Engineer: The target is the bacterial dissimilatory-type sulfite reductase, subunit gamma: MNGFHESQERTGDGRQTTRVVAGKEIVFDDEGFLWRPEDWTEEVGRALASESGMEVLDDARWSVIRFLREYYAYHGRAPMNRDLKAGLGMSLMDLEALFPGGIRKGARRIAGLPNPRSCT

The starting nanobody is: AVQLQASGGGFVQPGGSLRLSCAASGFDNFPYLMGWFRQAPGKEREFVSSIFVVGGTTNYADSVKGRFTISRDNSKNTVYLQMNSLRAEDTATYYCAKIRFDVSKGAYIYWGQGTQVTVSS

Structure prediction before any mutation:
Amino acid sequence: MNGFHESQERTGDGRQTTRVVAGKEIVFDDEGFLWRPEDWTEEVGRALASESGMEVLDDARWSVIRFLREYYAYHGRAPMNRDLKAGLGMSLMDLEALFPGGIRKGARRIAGLPNPRSCT
Amino acid sequence: AVQLQASGGGFVQPGGSLRLSCAASGFDNFPYLMGWFRQAPGKEREFVSSIFVVGGTTNYADSVKGRFTISRDNSKNTVYLQMNSLRAEDTATYYCAKIRFDVSKGAYIYWGQGTQVTVSS
């Protein structure tokens, strides 16, 4: 008599989650991006990098992170690849080698910038 | 075309120092980055250093970190590159650049006239 039917669909609704990172309660979206860039600190950034397997953020990686943060603070958006090449002198290949997940899913996330989904 | 005038190049022995200057004119006050690039004969032009106009964050190519220092004087619209511990590999034409960030198309680079730096014993 009793049958159990299990149906599971992946959801993409963008729901928020809250977890503790570097001793702070931080809100994230469903892809692991900070919901609010102002909650970011360098300690949060180190913790996010550690979760991605980067035990140490060297000077090269920090240069990328700081560039992203200052660009965003001033322009209200993340930089494009052309902006990064012009301002850091790094090719896309160089940048992707520094960050697992590349710039969009790696460096941008660790820098605590908003998810690069569609904003239209 | 925007004109950026770089100066301060010359001949120097290995281990020596030079200071480059770049005066900008004719630019409106939009958010941008100022930078230095260089090109040695037979090589591609390469990034050396940059500085954000407002926030002042600096960036350096790995090959010059700890030896070169970028700075600016916003009252004179001038950017400087202090080059210390110069090596033969630093021999190049050095170009000042203004970098503006377009919302839809990304960076535009406005190139200055170059100044020659020659490091030779």
């Amino acid at each position: 008599m009793n049958g159990f039917h299990e149906s599971q669909e992946r959801t993409g609704d963008g729901r928020q989650t809250t977890r503790v990172v570097a001793g702070k309660e931080i809100v994230f979206d469903d892809e692991g991006f900070l919901w609010r860039p102002e909650d970011w600190t360098e300690e949060v950034g180190r913790a996010l990098a550690s979760e991605s397997g980067m035990e140490v953020l060297d000077d090269a990686r920090w240069s990328v992170i700081r560039f992203l943060r200052e660009y965003y603070a001033y322009h209200g958006r993340a930089p494009m690849n052309r902006d990064l090449k012009a301002g850091l002198g790094m090719s896309l290949m160089d940048l992707e080698a520094l960050f697992p997940g590349g710039i969009r899913k790696g460096a941008r996330r660790i820098a605590g910038l908003p998810n690069p989904r569609s904003c239209t | 075309a925007v004109q950026l005038q770089a100066s301060g190049g010359g001949f120097v022995q290995p281990g020596g120092s030079l200071r480059l200057s770049c005066a900008a004119s004719g630019f409106d006050n939009f958010p941008y980055l100022m930078g230095w690039f260089r090109q040695a004969p037979g090589k591609e032009r390469e990034f050396v250093s940059s500085i954000f106009v407002v926030g002042g964050t600096t960036n350096y190519a790995d090959s010059v970190k700890g030896r070169f220092t970028i700075s600016r004087d916003n009252s004179k619209n001038t950017v400087y590159l202090q080059m210390n511990s110069l090596r033969a590999e630093d021999t190049a034409t050095y170009y000042c650049a203004k970098i503006r960030f377009d919302v839809s198309k990304g960076a535009y680079i406005y190139w200055g006239q170059g100044t020659q730096v020659t490091v030779s014993s």

Analyst: Every structure and effect on binding here is a computational prediction, not a measurement.

Engineer: The first step swaps F30R and V103S into the binder. Phe30 has no steady target contact, and Val103 only grazes the target's Arg77 and Met80. Which way would binding move?

Analyst: Upward, by prediction, so both swaps carry forward. Arg30 still has no steady contact and Ser103 grazes the same pair, while binder Phe52 gains packing on target Tyr74. Polar side chains may suit these loosely engaged sites, but the contacts don't clearly explain the gain.

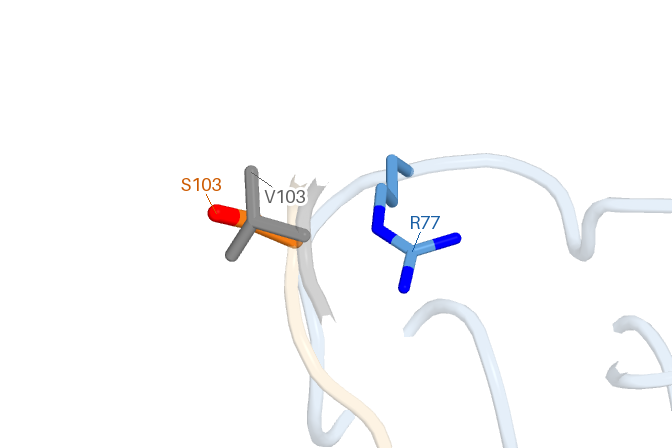
V103S is shown near target Arg77, with the old side chain gray, the new one orange and the target blue. The close-ups each come from a single predicted structure, whose polar contacts are dashed; only those that persist from model to model count as bonds in the text.

Engineer: Binder Lys105 makes a backbone hydrogen bond to target Arg82, and Gly106 brushes target Met80 and Asp83. Is the K105D, G106K variant predicted to be the better binder?

Analyst: No, predicted far worse, and it is dropped. No reliable binding pose emerges. Lysine may be too bulky where glycine lay close to the target, though the charge reversal at 105 could also matter.

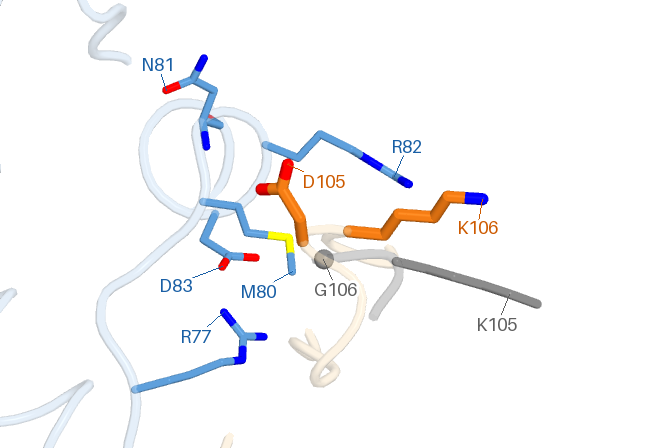
K105D and G106K are laid onto the earlier pose near target Met80, Arg82 and Asp83.

Engineer: Pro31, in the binder's CDR1, rests against target Tyr74. Does P31R make the binder stickier?

Analyst: No, it is modelled as far less sticky, so proline stays. The variant has no convincing placement. Proline's compact ring stiffens a loop and sits well against aromatic rings, and a flexible, charged arginine probably gives up both advantages.

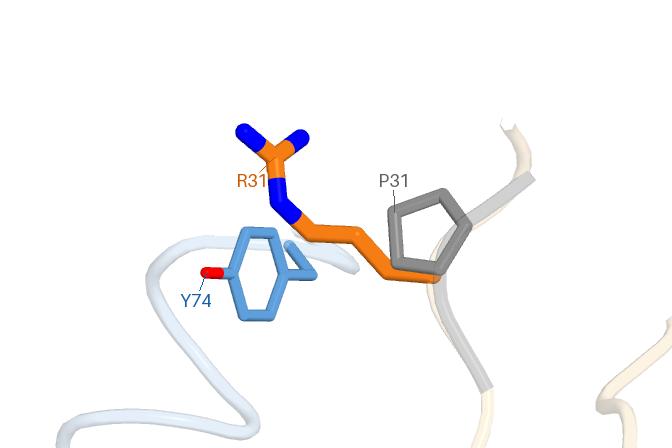
P31R is overlaid on the earlier pose beside target Tyr74.

Engineer: Binder Asn59, in CDR2, leans on target Leu88, while Ser103 skims target Arg77 and Met80. What is the consequence of N59R with S103D?

Analyst: Greatly reduced predicted binding, and neither swap is kept. Aspartate near target Arg77 might look attractive, but the pose is too uncertain to show any pairing. Arginine may fit poorly beside the nonpolar leucine, although either swap could be responsible.

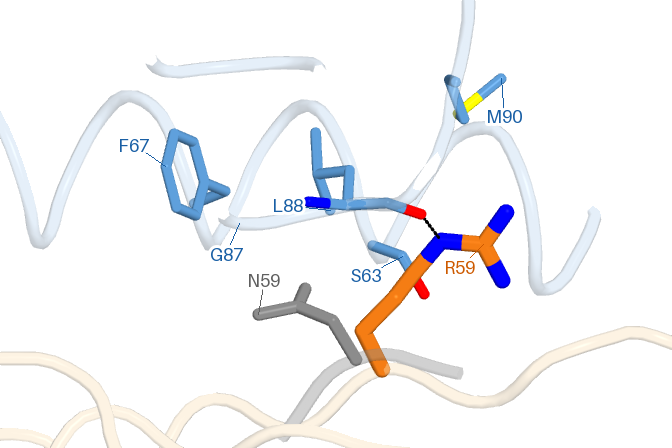
N59R is shown with target Ser63, Phe67 and Leu88.

Engineer: In the binder's CDR3, Ile99 sits against target Ala86 and Ser104 lightly touches target Met80. If the best design so far acquires I99M and S104L, where does binding go?

Analyst: Sharply downward, the prediction says, so both are discarded. There is no dependable pose to inspect. Branched isoleucine may fit the small alanine better than flexible methionine does, or leucine may disturb the loop.

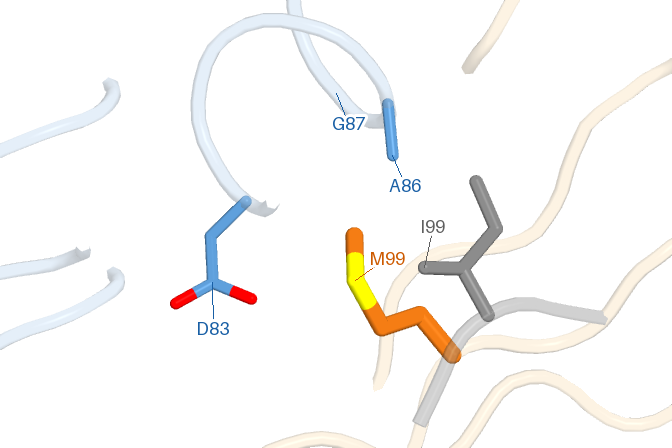
I99M is shown with target Asp83, Ala86 and Gly87.

Engineer: Binder Val54 contacts target Tyr74, and the backbone of binder Ala107 hydrogen-bonds to target Arg82 and Asp83. Do V54L and A107H give a better binder?

Analyst: No, a much worse one is predicted, and the old residues stay. The binder finds no clear position. Backbone bonds need a close approach, which a histidine ring could obstruct, but the longer leucine may share the blame.

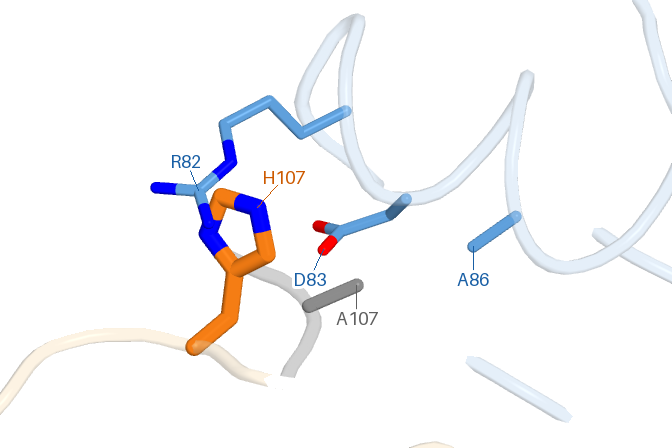
A107H is laid onto the earlier pose near target Arg82, Asp83 and Ala86.

Engineer: Binder Gly55 hydrogen-bonds through its backbone to target Glu70 and Tyr74. Binder Phe101 nestles against target Tyr71, His75 and Asp83. Do G55D and F101Y make it stickier?

Analyst: No, it is expected to be far less sticky, and both swaps are left behind. With no trustworthy pose, the reasons are inference: aspartate could repel target Glu70 or strain the turn, and tyrosine's hydroxyl may not fit where phenylalanine does.

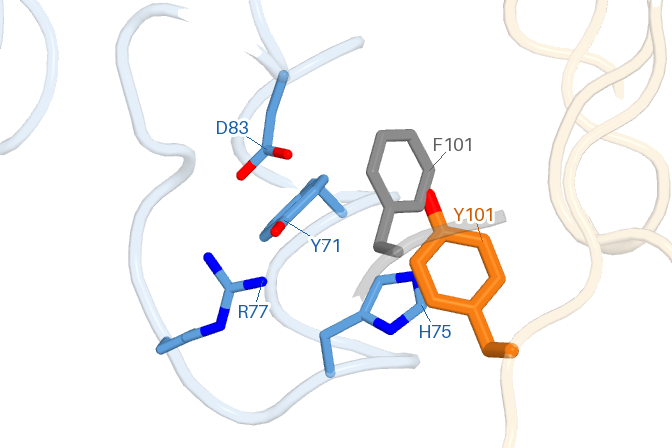
F101Y is overlaid on the earlier pose among target Tyr71, His75, Arg77 and Asp83.

Engineer: Binder Lys105 has its backbone bond to target Arg82, and Ile109 touches target Ala86. How would you summarise K105M with I109Y?

Analyst: Enhanced binding is predicted, making this the best design so far. Met105 keeps the backbone bond, and Tyr109 still meets the alanine. Binder Ser50 gains packing on target Gly87, the backbone bond to target Arg77 passes from binder Asp102 to Phe101, and binder Phe52 loses target Tyr74. Removing a positive charge near an arginine may help, as may the broader ring at 109, but their effects aren't separated.

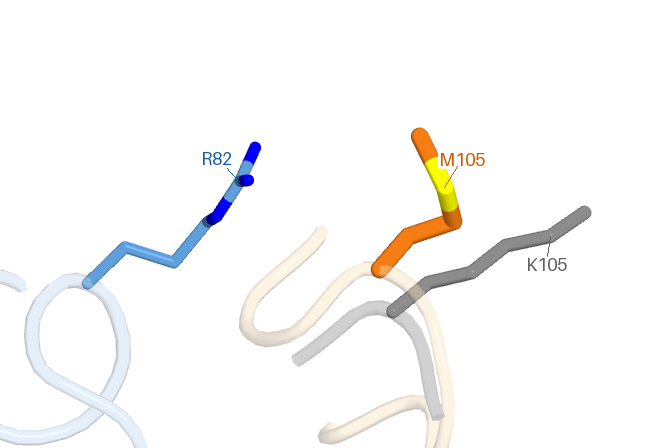
K105M is shown beside target Arg82.

Engineer: Binder Phe101 now bonds to target Arg77 as well as contacting Tyr71, His75 and Asp83. Binder Ser104 grazes target Met80. Which direction would F101V and S104D take binding?

Analyst: Steeply downward in the prediction, so neither carries forward. No credible pose remains. Valine probably cannot fill the space the aromatic ring occupies, though the added charge at 104 may contribute.

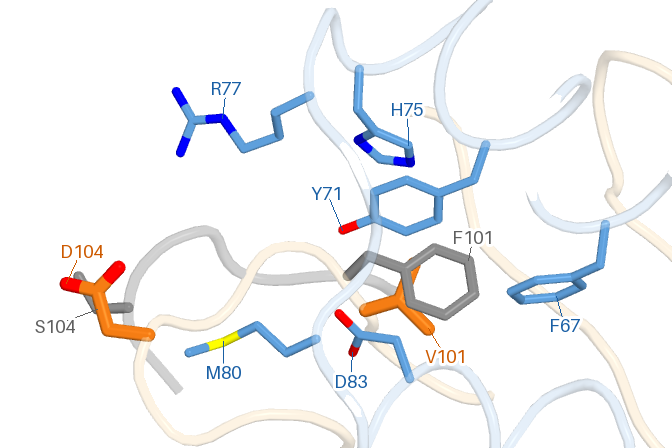
F101V and S104D are shown with target Tyr71, His75, Met80 and Asp83.

Engineer: Tyr32, in the binder's CDR1, has no steady contact with the target. Is Y32D predicted to bind better?

Analyst: Yes, predicted better, and it becomes the best design so far. Asp32 hydrogen-bonds to target His75. Binder Phe47 gains packing on target Ala86, and Phe101 on target Phe67, while binder Thr57 loses its packing on target Arg66 and its backbone bond to target Glu70. This swap stands alone, and it likely helps because a short carboxylate is a good partner for histidine.

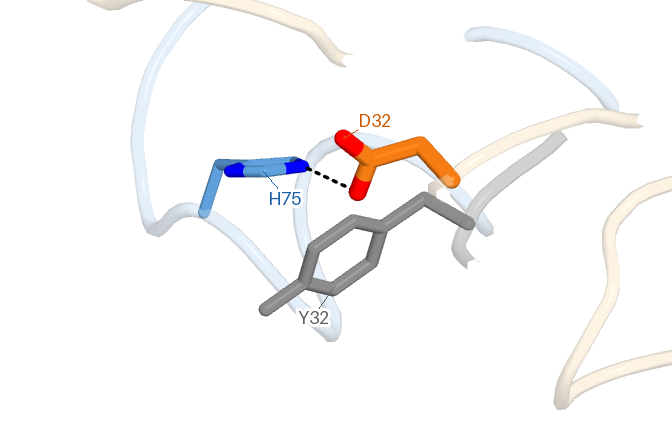
Y32D is shown beside target His75.

Engineer: Binder Asp32 holds that bond to target His75, and Phe52 lies against target Phe67 and Glu70. Do D32Q and F52Y make the binder stickier?

Analyst: No, far less sticky as modelled, and both are rejected. The binder sits differently, with Gln32 making no steady contact and Tyr52 touching and hydrogen-bonding to target Arg61. Losing the carboxylate, adding a hydroxyl at a snug site, or both may undermine the earlier arrangement.

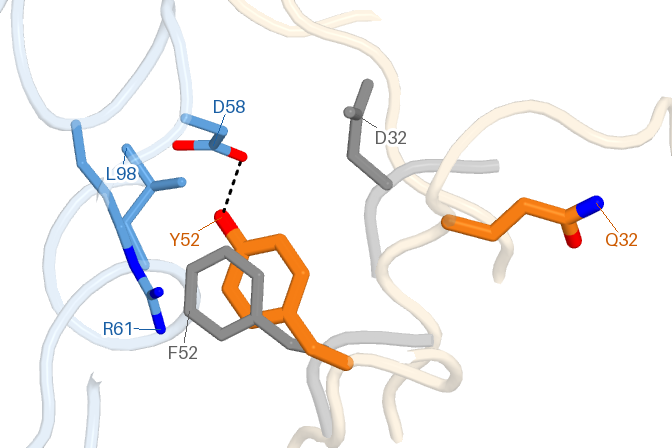
F52Y and D32Q are shown with target Asp58, Arg61 and Leu98, the old binder laid onto the new pose.

Engineer: What follows from F52R with G106I? Binder Phe52 contacts target Phe67 and Glu70, and Gly106 just reaches target Met80 and Asp83.

Analyst: Strongly reduced predicted binding, so the design is unchanged. The pose shifts: Arg52 hydrogen-bonds to and rests on target Tyr74, while Ile106 meets target Trp40 and Trp62. These contacts apparently don't make up for the earlier fit, which may depend on both the phenyl ring and the small glycine.

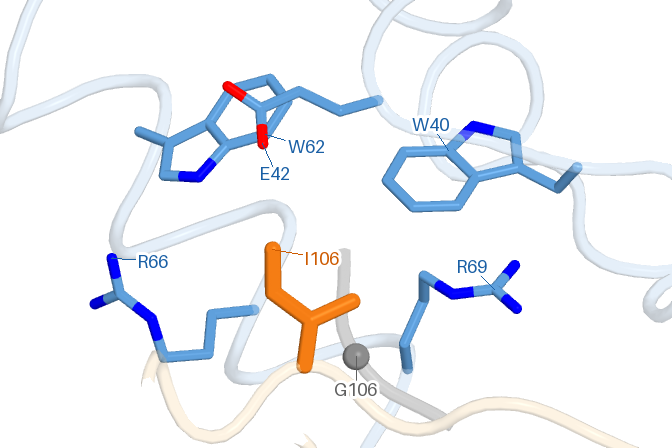
G106I is shown near target Trp40 and Trp62, the old binder laid onto the new pose.

Engineer: Gly56, in the binder's CDR2, only brushes target Glu70. Where would binding move with G56K?

Analyst: Probably nowhere; the prediction is about flat, and glycine stays. Lys56 also just brushes the glutamate, with no salt bridge. Binder Phe52 picks up target Tyr71 while binder Phe47 loses target Ala86. The lysine may point toward solvent, where its charge would add little.

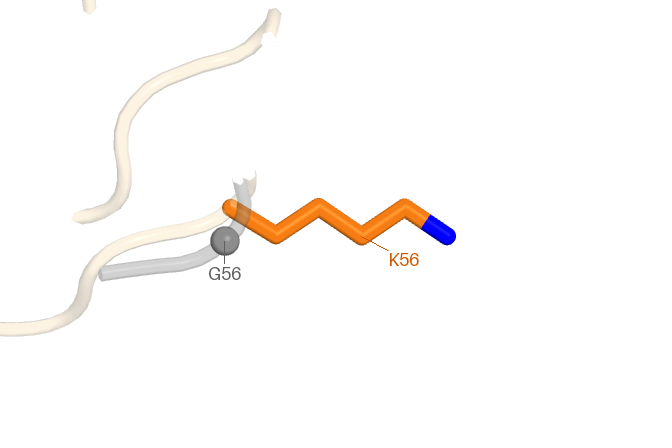
G56K is shown with no target residue close enough to draw.

Engineer: Is G106H alone predicted to be better? That binder glycine lightly touches target Met80 and Asp83.

Analyst: No, predicted far worse, so it is set aside. The binder has no reliable placement. This single swap implicates position 106 directly and agrees with the lysine and isoleucine variants. The loop probably needs glycine's small size or its unusual backbone freedom.

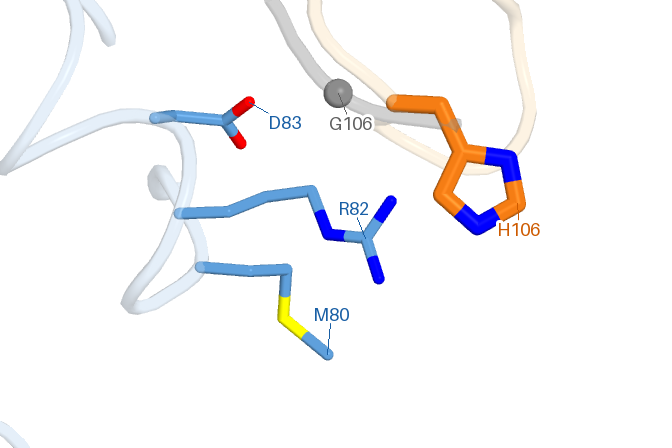
G106H is shown with target Met80, Arg82 and Asp83.

Engineer: Binder Asn59 touches target Leu88. Binder Phe101 contacts target Phe67, Tyr71, His75 and Asp83, with a backbone bond to Arg77. Do N59H and F101H make it stickier?

Analyst: No, it is computed to be much less sticky, and neither is retained. His59 reaches target Ser63, Phe67 and Leu88. His101 keeps target Tyr71, His75 and Asp83, adding a hydrogen bond to the last, but loses Phe67 and the Arg77 bond. Binder Leu33 and Phe52 gain packing on target Phe67 and Tyr71 respectively, and binder Lys65 forms a salt bridge with target Asp59. The contacts don't readily explain so large a drop, though polar histidine may be a poor substitute among aromatic rings.

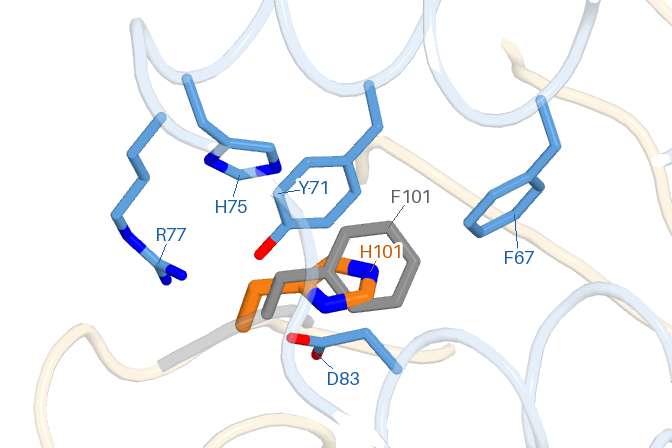
F101H is shown among target Phe67, Tyr71, His75 and Asp83.

Engineer: Binder Phe52 rests on target Phe67 and Glu70, and Ser103 skims target Arg77 and Met80. What is the consequence of F52V with S103M?

Analyst: Much weaker predicted binding, so both are dropped. No pose is convincing. Valine likely leaves a gap where the ring was, although methionine's part can't be separated.

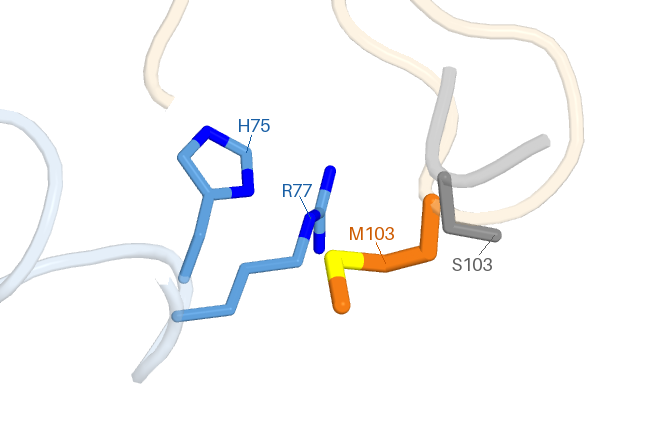
S103M is laid onto the earlier pose near target His75 and Arg77.

Engineer: Which design is best overall?

Analyst: The one carrying F30R, Y32D, V103S, K105M and I109Y. It is predicted to bind far better than the start, with a confidently modelled interface: AVQLQASGGGFVQPGGSLRLSCAASGFDNRPDLMGWFRQAPGKEREFVSSIFVVGGTTNYADSVKGRFTISRDNSKNTVYLQMNSLRAEDTATYYCAKIRFDSSMGAYYYWGQGTQVTVSS

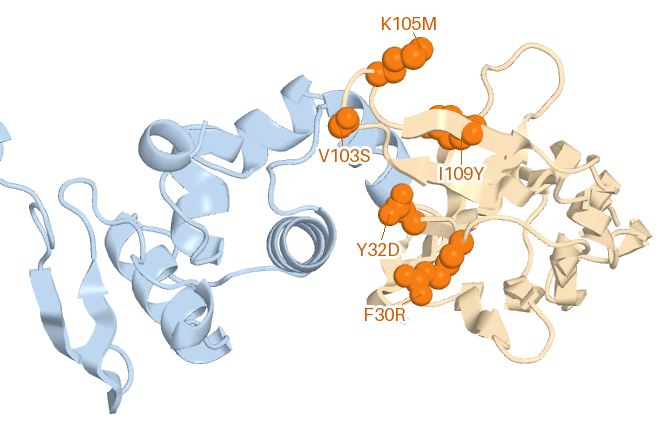
The final complex shows the target in pale blue and the binder in pale orange, with changed side chains as orange spheres.

Engineer: What does this target want from a binder?

Analyst: The predictions favor phenylalanine at binder positions 52 and 101, against the helical surface bearing target Phe67, Glu70, Tyr71 and His75. Every replacement fares far worse, even tyrosine, though always alongside another swap. Nearby, they favor binder Pro31, an aspartate at 32 to bond with target His75, and Val54 against target Tyr74, while binder Gly55 and Thr57 hydrogen-bond to target Glu70.

The target's Ala86 to Gly89 stretch is covered by uncharged binder residues: Phe47, Ser50, Asn59, Ile99 and Tyr109, the last favored together with Met105. Near target Arg82 and Asp83, the predictions favor small binder residues, Gly106 and Ala107, which likely let the backbone approach. They argue against adding bulk there, putting charges into existing packing sites, or taking extra contacts alone as a sign of improvement.